# Designing a minibinder for melanoma-associated antigen B18

The target is the MAGE domain of human melanoma-associated antigen B18.

Target sequence: LNKKVVSLVHFLLQKYETKEPITKGDMIKFVIRKDKCHFNEILKRASEHMELALGVDLKEVDPIRHYYAFFSKLDLTYDETTSDEEKIPKTGLLMIALGVIFLNGNRAPEEAVWEIMNMMGVYADRKHFLYGDPRKVMTKDLVQLKYLEYQQVPNSDPPRYEFLWGPRAHAETSKMKVLEFVAKIHDTVPSAFPSCYEEA

Starting binder: NALRRRLVRRLRREYEPSKRRLIRRGISPELVEVFESMAGKFLAYSDEVWEIFMDIFGDEVDDMSDDEALEKFPRLLFLYFYYNL

Folding the sequences together gives this model.
């Protein structure tokens, strides 16, 4: 059952990114299949994960056709106090990038960042189901949003590029929060990284 | 099945050269340890994630190349990894 929940989350994330309509029939046909007697439980659990990950509700908007749509729970005009830990759209990708940069001394060669991203199935020259064009996301979109800086390594010829934290990463998260995330990946505590722990 | 075993073996074989490239570039020892921990978790999750993979792509598997599977399978590994943090 948990595997069907993850499969449905995957399906719903694709629909959210592409803004395509969602029906109960499609969820059953493509994802839930023979477990359709568990549809309501599976959908409820998947919806809860979507709410935590993206801050959106999935609601049935046409009970006759069983048509579903996403609704934002975030009112951006008033929701300046939303917990950073609960707003993590694309944050897995960003948090890993920020961690790589921090662990490598606050700058990381582009190639090293891509080696880590490739492990996760994110390739600079391949379309990704969540991120679309990952090279654009990492070198343009996140830079434009001020989360990252992407710059030529001084005196490099041929040009080589590196990533740094952008000003918005410094403002919205912290080295300690990023170190805590990395420590979870390594099944340890932040103090197990002494240099980074002291800096944070 | 045979594809699952080939896929896991190829993932394991890709992680080792990737680690060596990171070391050759002089990245920090701490980052190498995190890379190894992520690789270990991804391999440990592979059986559970294989079931998800078959749920999504099972109709296509017979026509899917190993390279295509290596593109799609790590994406599901990351999704599963992320939701288990």
């Amino acid at each position: 059952l948990n595997k069907k929940v993850v499969s449905l989350v995957h399906f719903l994330l694709q629909k959210y990114e592409t803004k395509e309509p969602i029906t109960k029939g499609d969820m059953i046909k493509f994802v839930i299949r023979k477990d359709k007697c568990h549809f309501n439980e599976i959908l409820k659990r998947a919806s809860e994960h979507m709410e935590l990950a993206l801050g959106v509700d999935l609601k049935e908007v046409d009970p006759i056709r069983h048509y579903y749509a996403f609704f934002s729970k975030l009112d951006l005009t008033y929701d300046e106090t939303t917990s950073d830990e609960e707003k993590i759209p694309k944050t897995g990708l960003l948090m890993i990038a920020l961690g790589v940069i921090f662990l490598n001394g606050n700058r990381a060669p582009e190639e090293a960042v891509w080696e880590i991203m490739n492990m996760m199935g994110v390739y600079a020259d391949r379309k990704h189901f969540l991120y679309g064009d990952p090279r654009k996301v990492m070198t343009k979109d996140l830079v434009q949003l001020k989360y990252l800086e992407y710059q030529q390594v001084p005196n490099s010829d041929p040009p080589r590029y590196e990533f740094l934290w952008g000003p918005r990463a410094h403002a919205e998260t912290s080295k300690m929060k990023v170190l805590e995330f990395v420590a979870k990946i390594h099944d340890t505590v932040p103090s197990a990284f002494p240099s980074c722990y002291e800096e944070a | 099945n045979a594809l699952r075993r080939r896929l896991v073996r190829r993932l394991r074989r890709e992680y080792e050269p990737s680690k060596r490239r990171l070391i050759r570039r002089g990245i920090s020892p701490e980052l190498v340890e995190v890379f190894e921990s992520m690789a270990g978790k991804f391999l440990a999750y592979s059986d559970e994630v294989w079931e998800i993979f078959m749920d999504i792509f099972g109709d296509e598997v017979d026509d899917m190349s190993d390279d295509e599977a290596l593109e799609k399978f790590p994406r599901l590994l990351f999704l599963y990894f992320y939701y288990n943090l």

All structures and binding effects here are computed predictions that only experiments could confirm.

## Charged and polar contacts along the helices

What happens if the binder takes three swaps, Arg21 to Tyr, Lys41 to Trp and Tyr83 to Asp? Predicted affinity is far lower, so the starting binder remains the working design. Originally, Arg21 and Lys41 form salt bridges with target Glu115 and Asp187, and Tyr83 rests against target His49. Losing these pairings may explain the drop, but the variant cannot be placed reliably on the target.

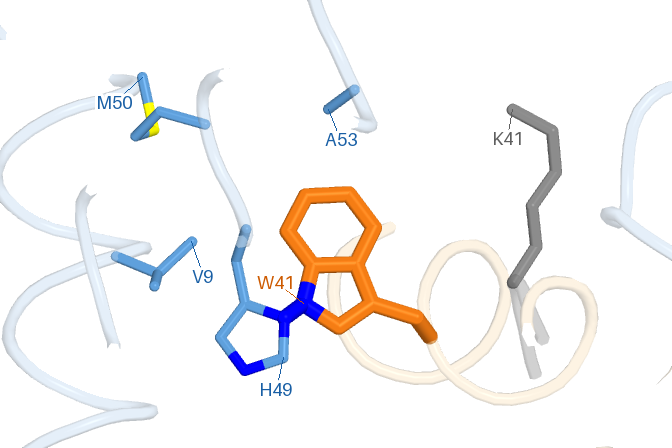
Lys41 to Trp near target Val9, His49 and Met50, with the old binder overlaid on the new pose (old side chain gray, new orange, target blue). Throughout, dashed lines are the polar contacts of just the one model drawn; only those that persist from model to model count as bonds in the text.

How about Ser18 to Ala, Ala39 to Ser and Phe57 to Tyr? The predicted effect is positive, and all three join the working design. On binder helix 2, Tyr57's added hydroxyl hydrogen-bonds to target His10, and Ser39 sits more snugly against target Met119. These gains may outweigh the loss of Ser18's hydrogen bond to target Glu115.

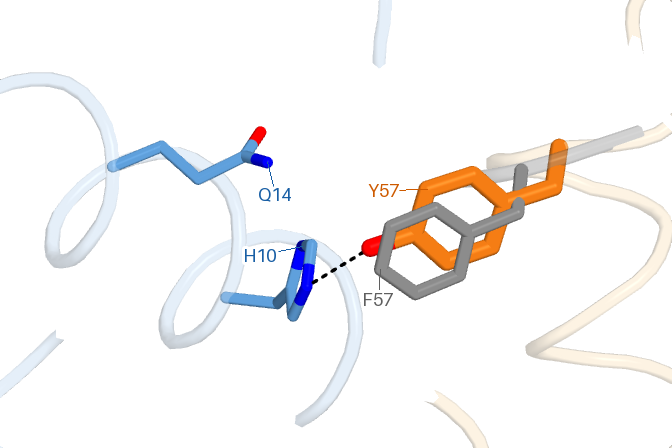
Phe57 to Tyr, with target His10 and Gln14.

What follows from Phe42 to Met, Val61 to Asp and Arg75 to Glu? Predicted affinity hardly moves, and the working design stands. Met42 keeps target Met119 but loses Met120, while position 61 makes no lasting target contact. Position 75 meets target Phe129 with either charge, suggesting that charge matters little there.

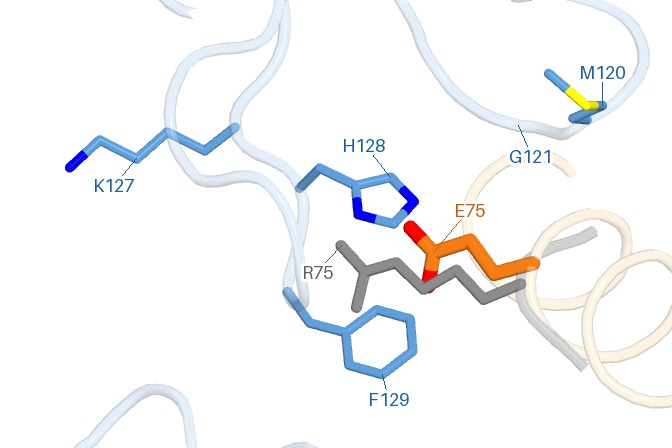
Arg75 to Glu, beside target Lys127, His128 and Phe129.

Where do Glu30 to Ala, Pro74 to Gln and Arg75 to Asn lead? To higher predicted affinity, and this variant becomes the working design. Pro74, on helix 3, only grazes the target, whereas the longer, polar glutamine lies against target Gly121 and hydrogen-bonds to target Tyr123. Ala30 and Asn75 keep their predecessors' partners, so Gln74 is a plausible contributor, though it is not tested alone.

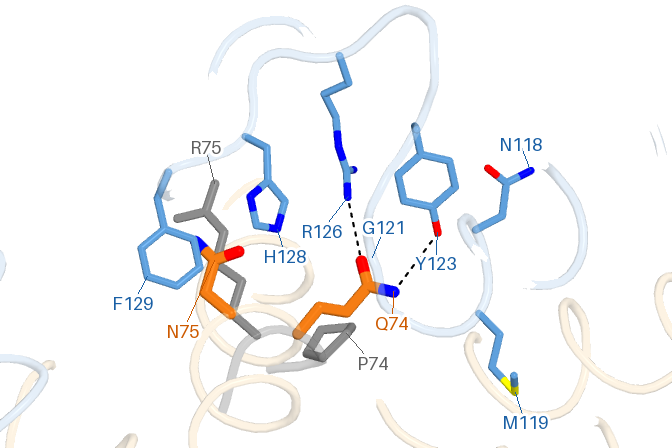
Pro74 to Gln and Arg75 to Asn, with target Gly121, Tyr123 and Phe129.

What do Ala18 to Ser, Arg25 to Met and Glu48 to Asp do? The predicted effect is neutral, and none is kept. Ser18 regains its hydrogen bond to target Glu115, while Met25 trades a salt bridge with target Glu111 for contact with neighboring Ala112. The shorter Asp48 still pairs with target Lys3.

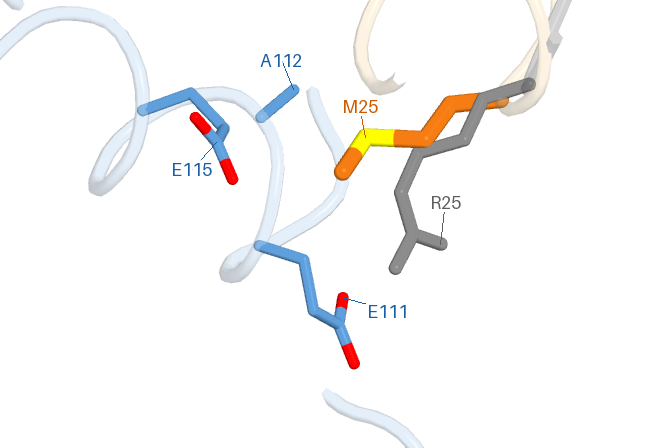
Arg25 to Met, near target Glu111, Ala112 and Glu115.

How does the binder respond to Glu14 to Arg, Asn75 to Glu and Tyr82 to Leu? Predicted affinity is similar, so the working design stays. Arg14 preserves a hydrogen bond to target Tyr123 but brings positive charge near target Arg126. Glu75 still meets target Phe129, and Leu82 finds nonpolar partners in target Leu52 and Ala53.

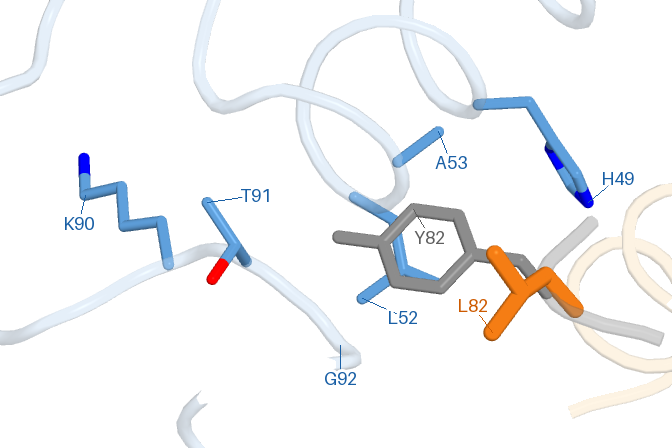
Tyr82 to Leu, among target His49, Leu52, Ala53 and Gly92.

## The binder's first loop and the nonpolar surfaces

What comes of Ser28 to Gln, Tyr57 to Thr and Phe81 to Trp? The prediction is essentially unchanged, and the swaps are dropped. Gln28 retains the backbone hydrogen bond to target Asn104. Thr57 loses the bond to target His10, while the larger Trp81 reaches target Ile96, so loss and gain may cancel.

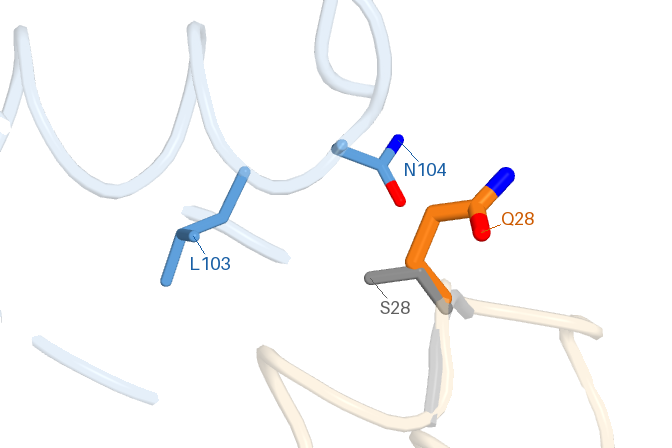
Ser28 to Gln, beside target Leu103 and Asn104.

And Ile27 to Gly, Ala30 to Trp and Phe35 to Ile? The predicted effect is negative, so the working design is retained. Glycine has no side chain to replace Ile27's contacts with target Pro109 and Ala112, and it may loosen the loop. Ile35 keeps the ring's partners, target Ile116 and Met119. Trp30 spreads further around target Phe193, yet the added surface does not rescue the combination.

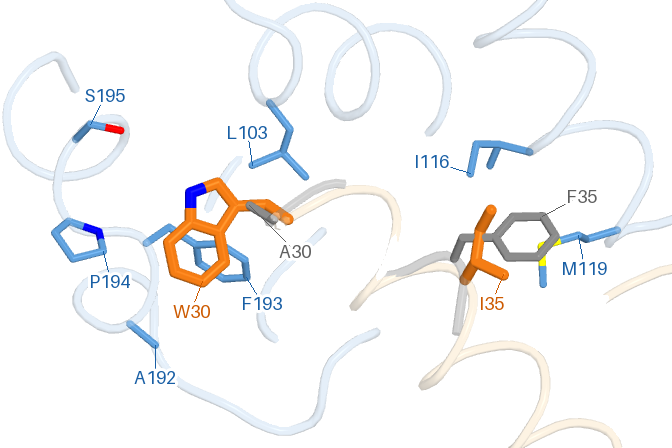
Ala30 to Trp and Phe35 to Ile, with target Leu103, Ile116, Met119 and Phe193.

What is the effect of Tyr82 to Asn and Tyr83 to Ala? Predicted affinity stays about level, and neither is adopted. The smaller side chains largely withdraw from the target, and Tyr83's hydrogen bond to target Arg45 disappears. The contacts do not explain why this costs so little.

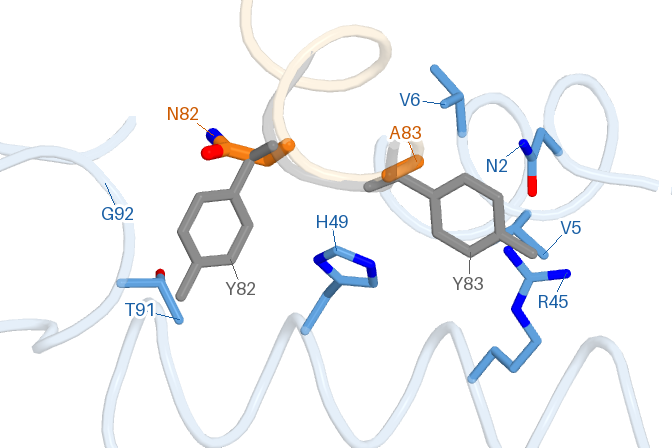
Tyr82 to Asn and Tyr83 to Ala, near target Val6, Arg45, His49 and Gly92.

How do Glu14 to Leu, Tyr15 to Val and Ala18 to Phe fare on helix 1? Predicted affinity is slightly lower, and they are set aside. Hydrogen bonds to target Tyr123 and the backbone of target Met119 vanish. Phe18 reaches target Ile116 and Met119, but binder Leu22 loses target Ala112 and Glu115, perhaps because the ring shifts the helix.

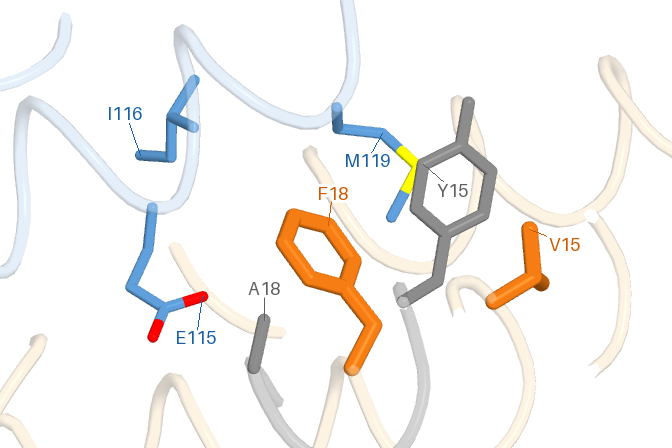
Ala18 to Phe and Tyr15 to Val, with target Glu115, Ile116 and Met119.

What about Glu14 to Phe with Ile52 to Trp? There is no appreciable predicted effect, and the working design holds. Phe14 exchanges the bond to target Tyr123 for contact with target Asn118 and Met119, suggesting that this bond is replaceable. Despite its size, Trp52 keeps only target Val6 and loses Lys3.

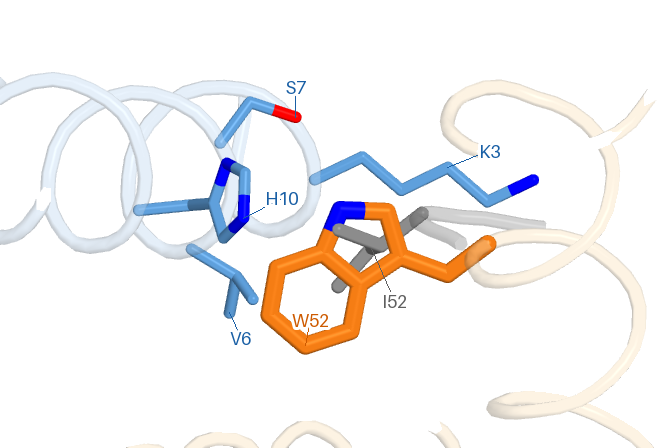
Ile52 to Trp, beside target Lys3, Val6, Ser7 and His10.

Which way do Ile27 to Val and Phe78 to Leu move the prediction? Predicted affinity is higher, and both enter the working design. Each smaller side chain touches less: Val27 only brushes the target, and Leu78 keeps target Met120 while leaving Leu130 and Tyr131. However, binder Leu31 and Met38 now reach target Ile116, so trimming may let helix 2 settle better. Those contacts also appear in an earlier neutral variant, making this at best a partial explanation.

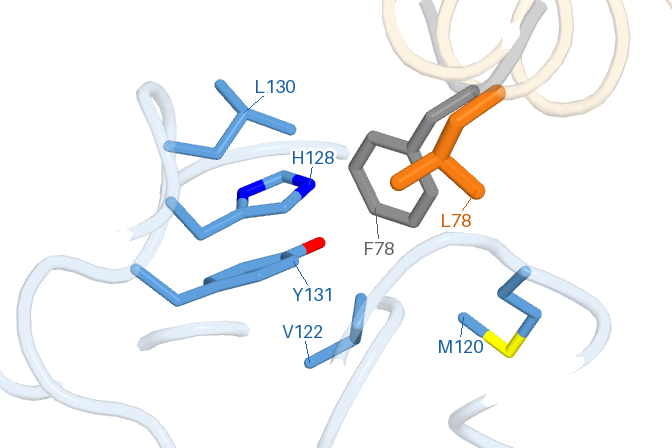
Phe78 to Leu, with target Met120, Leu130 and Tyr131.

## The binder's C-terminal end and the interface rim

What results from Arg25 to Met and Tyr82 to Phe? The predicted effect is negligible, and neither is carried forward. The salt bridge to target Glu111 and the hydrogen bond to target Tyr131 are lost. New nonpolar contacts, Met25 with target Ala112 and Phe82 with target Ile96, may compensate.

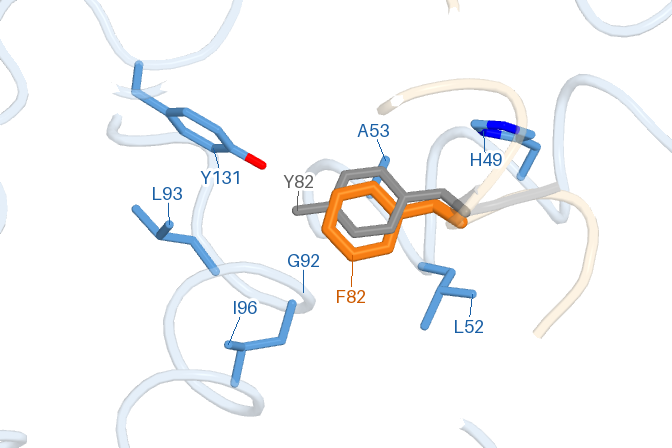
Tyr82 to Phe, among target Ala53, Gly92, Ile96 and Tyr131.

How do Ala18 to Asn, Tyr83 to Trp and Leu85 to Met compare? Predicted affinity roughly matches that of the working design, which stays. Asn18 merely skims the target. Trp83 retains target Asn2 and His49 but leaves Val5, Val6 and Arg45, while Met85 covers much the same hydrophobic patch as leucine.

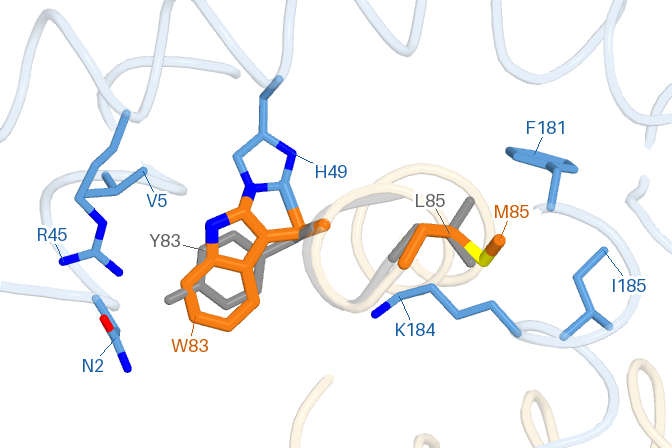
Tyr83 to Trp and Leu85 to Met, with target Asn2, His49, Phe181 and Ile185.

What changes with Ser28 to Thr, Ala30 to Phe and Ser37 to Leu? The predicted effect is slightly negative, and the variant is not kept. Thr28 preserves serine's hydrogen bonds, but Leu37 cannot reproduce those to target His186 and the backbone of target Ile185. Position 30 also shifts from target Phe193 to Leu103, and either difference could contribute.

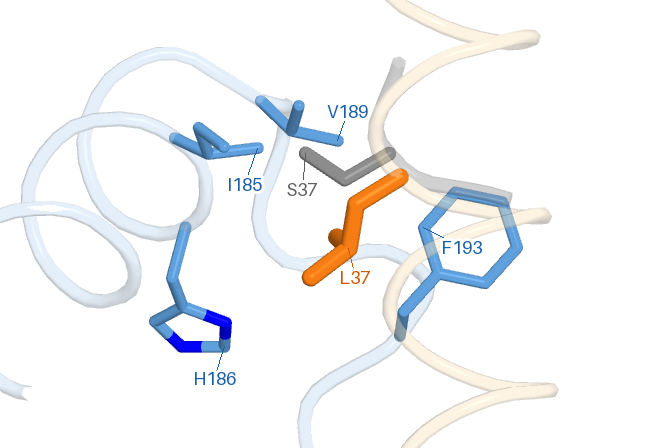
Ser37 to Leu, near target Ile185, His186, Val189 and Phe193.

What do Asp55 to Glu, Asn75 to Lys and Tyr82 to Leu bring? Little change in predicted affinity, so the working design continues. Glu55 loses the salt bridge to target Arg33, Lys75 stays against target Phe129, and Leu82 makes only glancing contact. These positions seem tolerant.

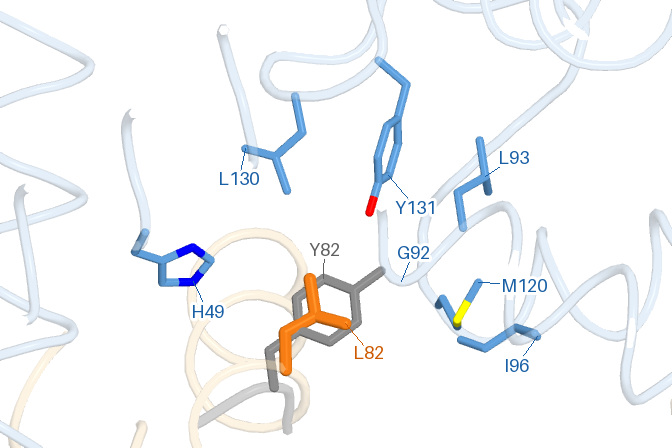
Tyr82 to Leu, with target His49, Gly92, Leu130 and Tyr131.

How does a variant with Arg25 to Met, Val27 to Ile and Ser39 to Ala perform? The predicted effect is neutral, and it is not adopted. Met25 again gives up its salt bridge, Ile27 recovers target Asn104, Pro109 and Ala112, and Ala39 eases away from target Met119. Restoring Ile27 at no clear cost hints that Leu78 matters more in the earlier gain, though the accompanying swaps leave doubt.

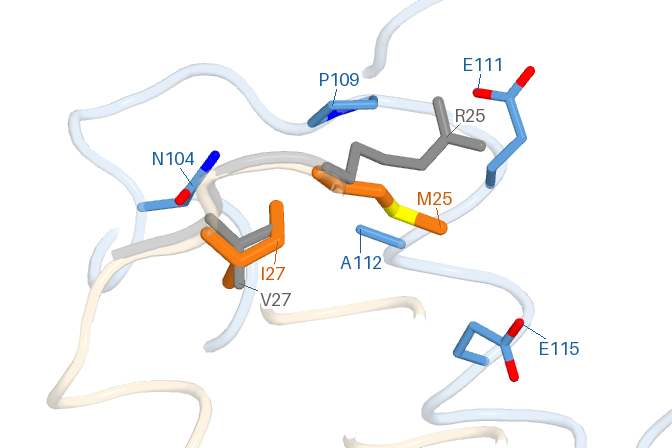
Arg25 to Met and Val27 to Ile, with target Asn104, Pro109, Glu111 and Ala112.

## The whole interface

The best design combines Ala18, Val27, Ala30, Ser39, Tyr57, Gln74, Asn75 and Leu78. Its predicted affinity is far higher than the starting binder's, and its interface is modelled with confidence.

Final binder: NALRRRLVRRLRREYEPAKRRLIRRGVSPALVEVFESMSGKFLAYSDEVWEIFMDIYGDEVDDMSDDEALEKFQNLLLLYFYYNL

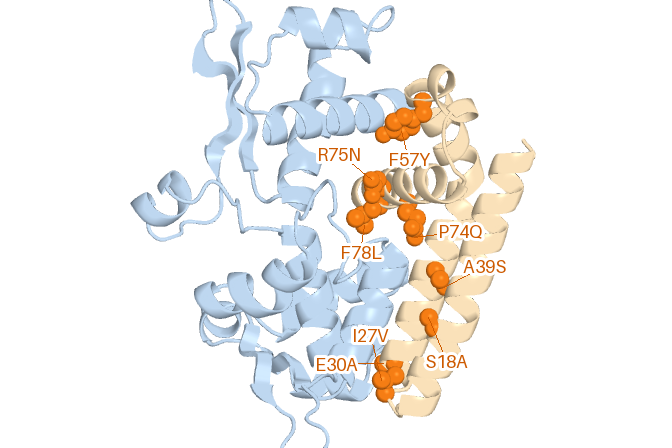
The final complex, with the target pale blue, the binder pale orange and side chains that differ from the start as orange spheres.

The predictions favor a hydrophobic center, with binder Leu31, Phe35, Met38, Phe42 and Leu78 covering target Leu103, Ile116, Met119 and Met120. Binder Ile52, Ile56 and Leu79 extend this surface toward target Val6 and His10, and binder Phe81 and Leu85 cover target Ile185.

Around that center, they favor matched polar groups: positive side chains at binder positions 21 and 41 opposite target Glu115 and Asp187, a small hydroxyl at binder position 37, and hydrogen-bonding partners at 57 and 74. Binder positions 25, 75 and 82 accept varied chemistry.

Because the swaps come in groups, the cautions apply to combinations. The predictions disfavor removing the binder's charges at 21 and 41 while placing aspartate at 83, and replacing its polar contacts at 14 and 15 while enlarging 18. They also argue against a large ring at 30, whether combined with Gly27 and Ile35 or with Thr28 and Leu37.